Side-chain changes in a minibinder against a HypC/HybG/HupF chaperone

The target is a bacterial hydrogenase formation chaperone of the HypC/HybG/HupF family.

Target sequence: MCLAIPSKIVEIDNFRAMVDVYGARREINLMLMPEEVGIGDYVLVHAGFAIQKIEQEPAHEALKVISALIEDAGKEIDPQNASSRDMDGDSSTGSG

Starting binder sequence: GPLEVNPEGLTERELARALERFARLFEQFGVATLRDLRRRRARAGGEEARELDRIMRSFERMIRGIRQIIAALEAGDPDRAKEIARRILQ

The predicted pose of the binder on its target:
């Protein structure tokens, strides 16, 4: 099951389009779109269908949220993740 | 800036708020799309009806997951909301 990830249209062929998400390309179907879209537009996608055109700024914000969720899961340990201002020198600077 | 606790990205609160806005937006558009699919389904038969049923089930599952994210945030449990969101993104 895929959450609706904002995706940028990079190719269109009739009712089929290719989108780019983080460098990965996927084919989607445009049949459920309520309006026309063009190359460079962002769309919300679910189940292989584009469902809504969204503005670039909201799309970028949504992608930042998704990226943060993925990075947070990958880090897991991070109440603290800045190496320069935490855990550095546990033995020598462990006072701070 | 004034909130430099996490200079690499969103604070935990900012992430939870952004997740809520995204989830509510997607629920709105997902529900609207499901309504359109139901109208199409009512007119369909045979293989088209089966295909529409499969698509509708996928949307129903997604909306259920989105609603679980929203419910966790409303209950003050952003960690649970993030867990649900990460599972859906897989």
């Amino acid at each position: 099951m895929c959450l609706a990830i904002p995706s940028k249209i990079v190719e269109i062929d009739n009712f089929r389009a290719m989108v780019d998400v983080y460098g990965a390309r996927r084919e989607i179907n445009l049949m459920l779109m309520p309006e026309e879209v063009g190359i460079g537009d962002y769309v919300l996608v679910h189940a292989g269908f584009a469902i809504q055109k969204i503005e670039q700024e909201p799309a970028h914000e949504a992608l930042k949220v998704i990226s943060a969720l993925i990075e947070d899961a990958g880090k897991e340990i991070d109440p603290q993740n800045a190496s320069s201002r935490d855990m550095d020198g546990d033995s020598s600077t462990g006072s701070g | 800036g004034p909130l430099e606790v996490n200079p690499e990205g969103l604070t935990e609160r900012e992430l939870a708020r952004a997740l809520e806005r995204f989830a509510r937006l997607f629920e709105q558009f997902g529900v609207a799309t499901l309504r359109d699919l139901r109208r199409r389904r009512a007119r369909a038969g045979g293989e088209e009806a089966r295909e529409l049923d499969r698509i509708m089930r996928s949307f129903e599952r997604m909306i259920r997951g989105i609603r679980q994210i929203i419910a966790a945030l409303e209950a003050g449990d952003p960690d649970r909301a993030k867990e649900i969101a990460r599972r859906i993104l897989q």

Every structure and every effect on binding described here is a computational prediction, not a measurement.

The first mutant, V5I, is predicted to bind about as well as the starting design, which remains our baseline. Binder V5 lies in a loop and makes no lasting contact, whereas isoleucine reaches target K64. Binder Q90 also gains a backbone hydrogen bond with target M1. Added contacts, then, need not improve a design.

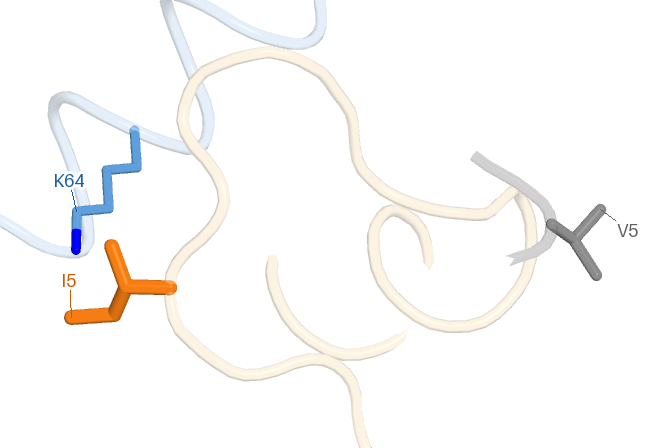
V5I beside target K64, with the old side chain gray, the new one orange and target residues blue. In every panel, a dashed line is a polar contact in that particular model; the text follows the consensus of the predictions, so the two can differ.

For predicted binding, F59W is inconsequential. F59, in binder helix 2, rests against target H46 and I51. Tryptophan keeps both and adds target A4, but the binder shifts, and among other rearrangements its L37 leaves target L32. The gains and losses may cancel, and F59 stays.

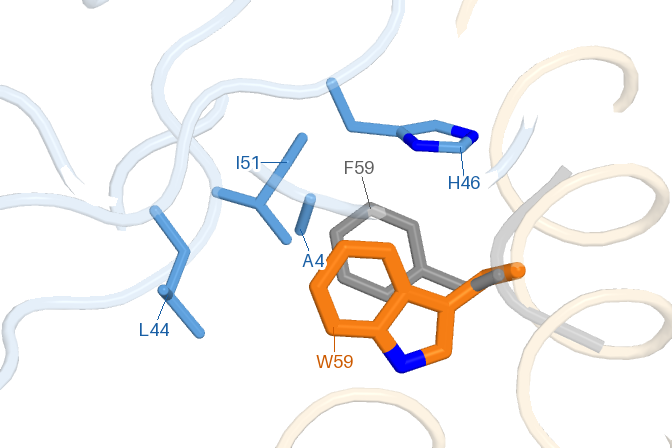
F59W with target A4, L44, H46 and I51.

For F59K, the computed verdict is an impaired binder. Lysine only grazes target H46 and gives up I51, while the binder shifts and loses contacts with target L32, L44 and V65. Taken with the tryptophan mutant, this suggests that the site prefers a broad aromatic surface to a flexible, charged chain. Again F59 stays.

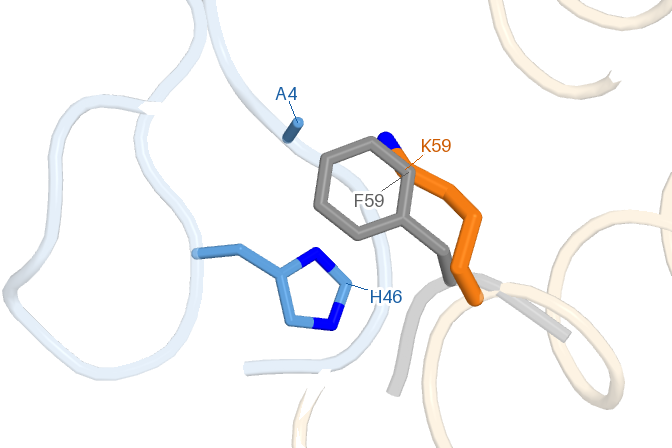
F59K with target A4 and H46.

With T33W/M62N, the binder is expected to bind much as before. In helix 1, tryptophan settles against target L32 and I51, which threonine only brushes. In helix 2, asparagine replaces methionine's packing against target H46 with hydrogen bonds to that residue and the target C2 backbone. The changes could each be neutral or could offset one another, and neither is kept.

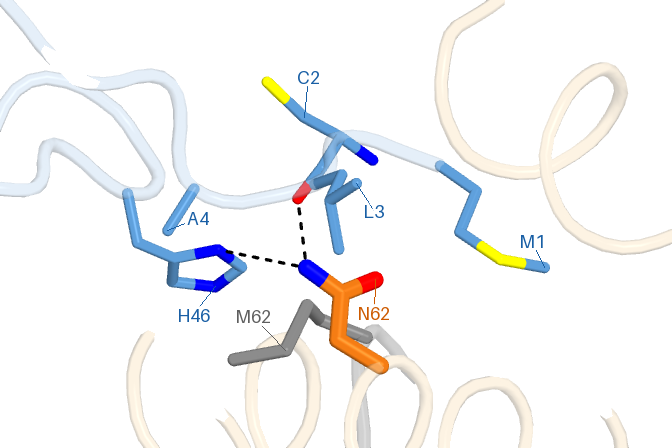
M62N with target M1, C2, L3, A4 and H46.

The binder with E8G matches the baseline in the prediction. Neither glutamate nor glycine at this loop position holds a contact with the target, so the side chain probably contributes little. The baseline keeps E8.

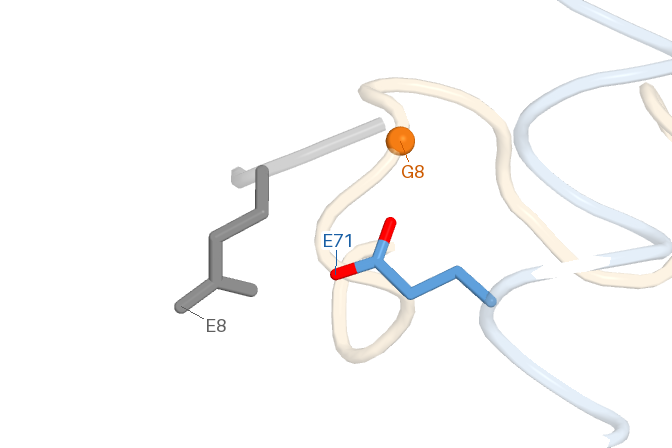
E8G with target E71.

For E8K/L19Q, the predicted outcome is a large loss of affinity, and the pair is dropped. The mutant cannot be placed reliably on the target, so its contacts are unknown. In the baseline, L19 of helix 1 lies against target V65, a nonpolar partner poorly suited to glutamine. That makes L19Q the likelier cause, although tolerance of glycine at binder position 8 does not establish tolerance of a charge reversal.

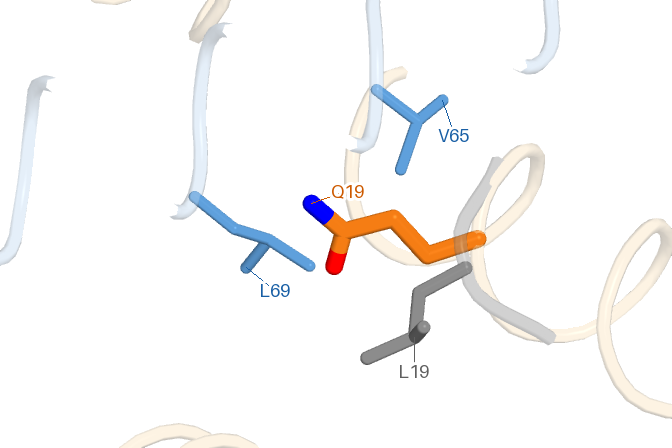
L19Q with target V65 and L69.

A85I is a predicted regression from the baseline. Alanine in helix 3 lightly touches target L69, and isoleucine makes only glancing contact with target L3 and L69. Meanwhile binder R86 loses target L69, and binder L89 loses target I66 and L69. The bulkier, branched side chain may hold its neighbours off the target, and A85 stays.

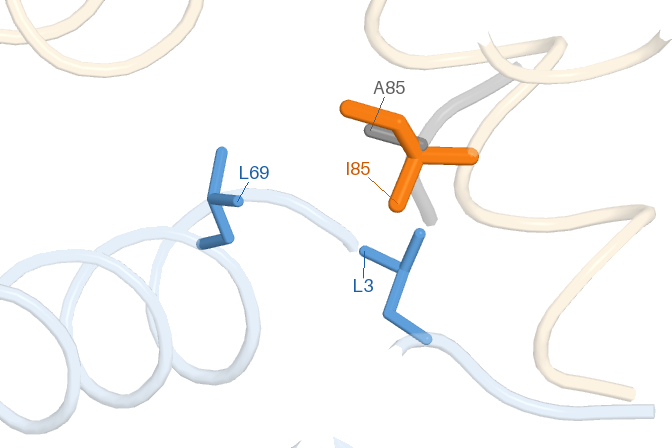
A85I with target L3 and L69.

For modelled binding, L25M is beneficial, and this mutant becomes the baseline. Leucine at this helix 1 position has no persistent target contact, while methionine just reaches target L44, I54 and P58. Its longer, flexible chain plausibly suits this nonpolar patch, though the contacts are light.

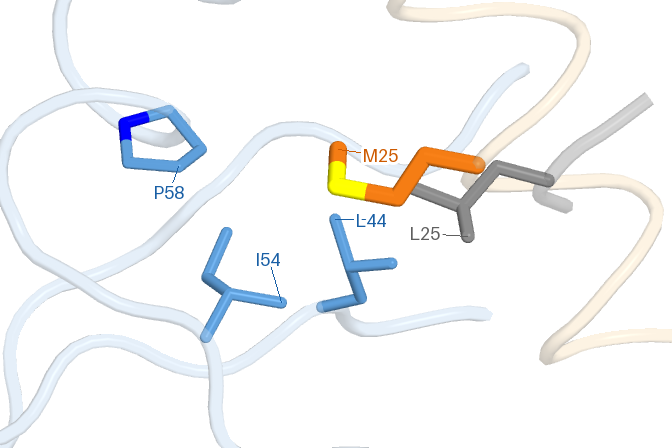
L25M with target L44, I54 and P58.

The computed verdict on I66A/E83R is an improved binder, and both changes join the baseline. Alanine in helix 2 gives up isoleucine's slight contact with target L3, and position 83 in helix 3 has no stable contact before or after. The binder shifts, bringing its F22 against target P6. Better seating may be involved, but the contacts at the changed positions do not explain the gain, and neither change can be credited alone.

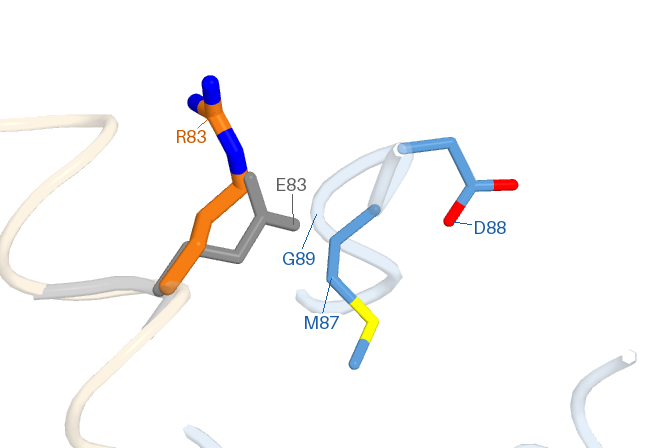
E83R with target M87, D88 and G89.

With M25V/I55V, the binder is expected to bind far less avidly, so the baseline stands. No dependable model of this complex emerges. In the baseline, binder M25 brushes target I54, and I55 in helix 2 sits against target F49. Valine shortens both side chains and is less favourable in a helix, so lost reach or helix stability at either site could be responsible.

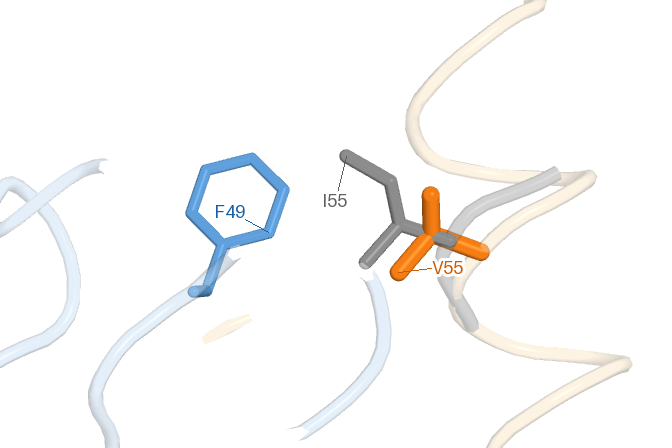
I55V with target F49.

The binder with L37I/R40S is predicted to underperform the baseline and is set aside. Both positions lie in helix 1. Isoleucine preserves leucine's contact with target L32, but serine loses arginine's packing against that residue and its hydrogen bond to the target M31 backbone. This points to R40S, although the changes are not tested separately.

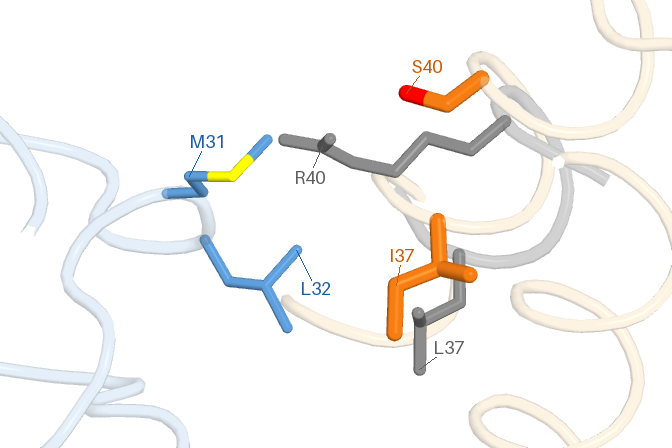
L37I/R40S with target M31 and L32.

For F29N, the prediction is a loss of affinity, and the change is not kept. F29 in helix 1 contacts target L44 and Q52, whereas asparagine retains only Q52. A polar amide may be a poor replacement beside this partly nonpolar strand surface.

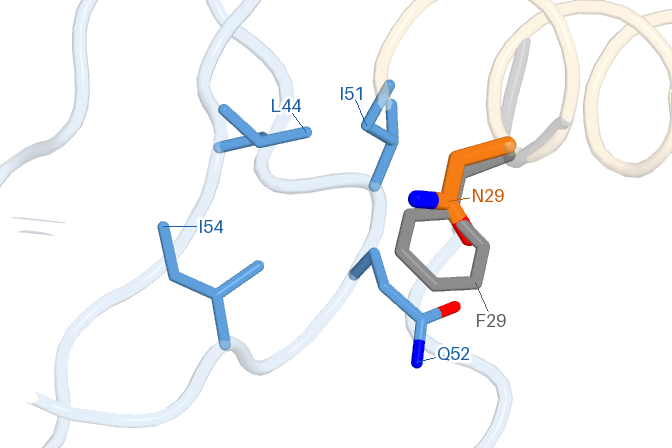
F29N with target L44, I51, Q52 and I54.

F29A/I88L is a predicted improvement and becomes the baseline. Alanine also loses target L44, but fits against I51 and Q52. In helix 3, leucine keeps isoleucine's contact with target L3, and its backbone now hydrogen bonds to the backbone of target C2 and L3. Binder F22 and F26 gain contact with target L3, while F26 leaves target L44. We cannot divide the credit, but an aromatic ring at position 29 appears dispensable in this combination.

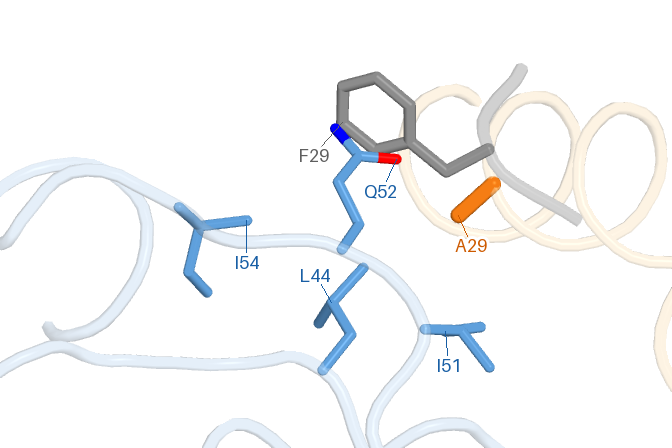
F29A with target L44, I51, Q52 and I54.

For predicted binding, L19M/K82S makes little difference, and the baseline stands. Methionine in helix 1 preserves leucine's contact with target V65, consistent with a preference for nonpolar side chains there. In helix 3, serine retains little of lysine's packing against target L69, but binder A85 now lies against that residue and may compensate.

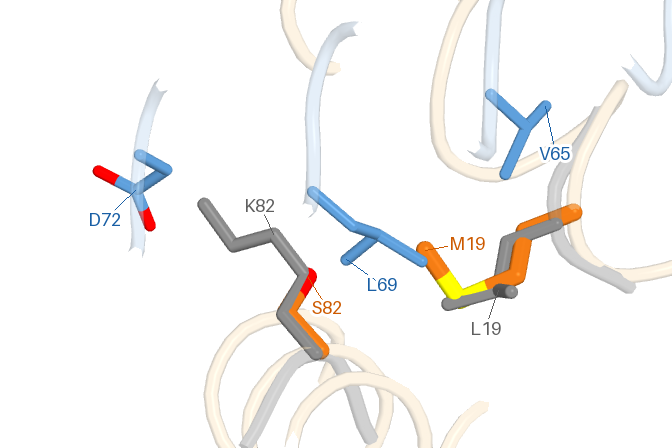
L19M/K82S with target V65, L69 and D72.

For F26N, the computed verdict is an improved binder, which becomes the baseline. Asparagine in helix 1 keeps phenylalanine's contacts with target L3 and A4 and adds a hydrogen bond to the A4 backbone. Binder M62 gains packing against target C2 and L3, though binder R86 leaves target L69 and binder L88 loses its hydrogen bond to target L3. Compare F29N: here the amide finds a hydrogen-bonding partner, which may explain the opposite result.

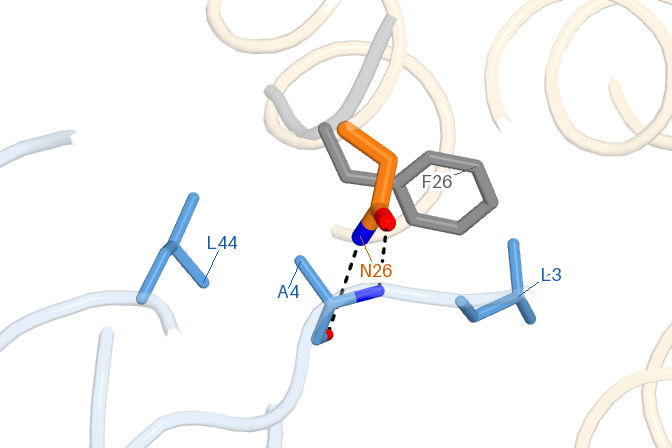
F26N with target L3, A4 and L44.

With L15F, the binder is expected to bind about as before. Leucine in helix 1 meets target V65, and phenylalanine extends the contact to target A68 and L69. The wider footprint brings no evident benefit, so L15 stays.

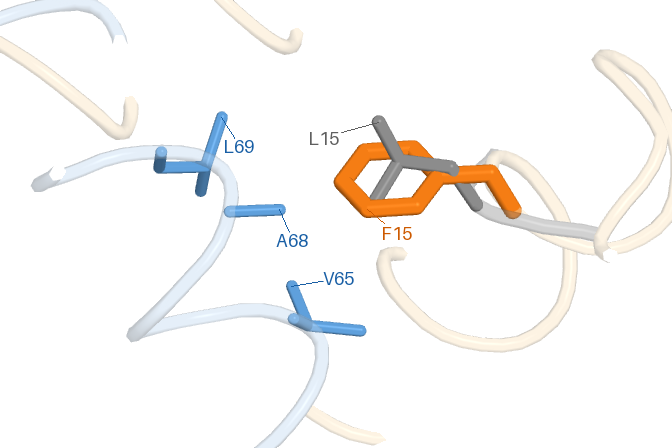
L15F with target V65, A68 and L69.

The best design overall carries L25M/F26N/F29A/I66A/E83R/I88L. It is predicted to be a far better binder than the starting design, and its interface is modelled with confidence.

Final binder sequence: GPLEVNPEGLTERELARALERFARMNEQAGVATLRDLRRRRARAGGEEARELDRIMRSFERMIRGARQIIAALEAGDPDRAKRIARRLLQ

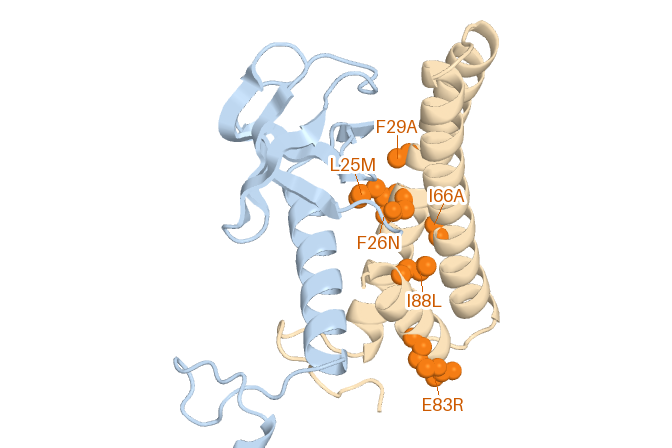
The final complex, with the target pale blue, the binder pale orange and side chains that differ from the start shown as orange spheres.

What does this target want from a binder? At its N-terminal residues, M1 to A4, the predictions favour nonpolar packing combined with hydrogen bonds to the target backbone. Binder F22, M62, I69, L88 and L89 gather around target L3, a small amide at binder position 26 bonds to target A4, and the backbones of binder L88 and Q90 pair with target C2 and M1.

Across the target's strands and nearby loops, the predictions favour a flexible nonpolar chain at binder position 25 and an aromatic ring at 59, with alanine sufficient at 29 when accompanied by L88. In the final model, binder I55 covers target F49, binder S58 hydrogen bonds to target H46, and binder L37 and the long R40 side chain hold target L32. Against target V65, nonpolar residues at binder positions 15 and 19 serve well, and leucine is enough at both.

The predictions disfavour lysine at binder position 59, asparagine at 29 and isoleucine at 85. They also argue against L37I/R40S and, most strongly, E8K/L19Q and M25V/I55V. Simply enlarging a side chain to touch more of the target, as at binder positions 5, 15 and 59, brings no predicted gain.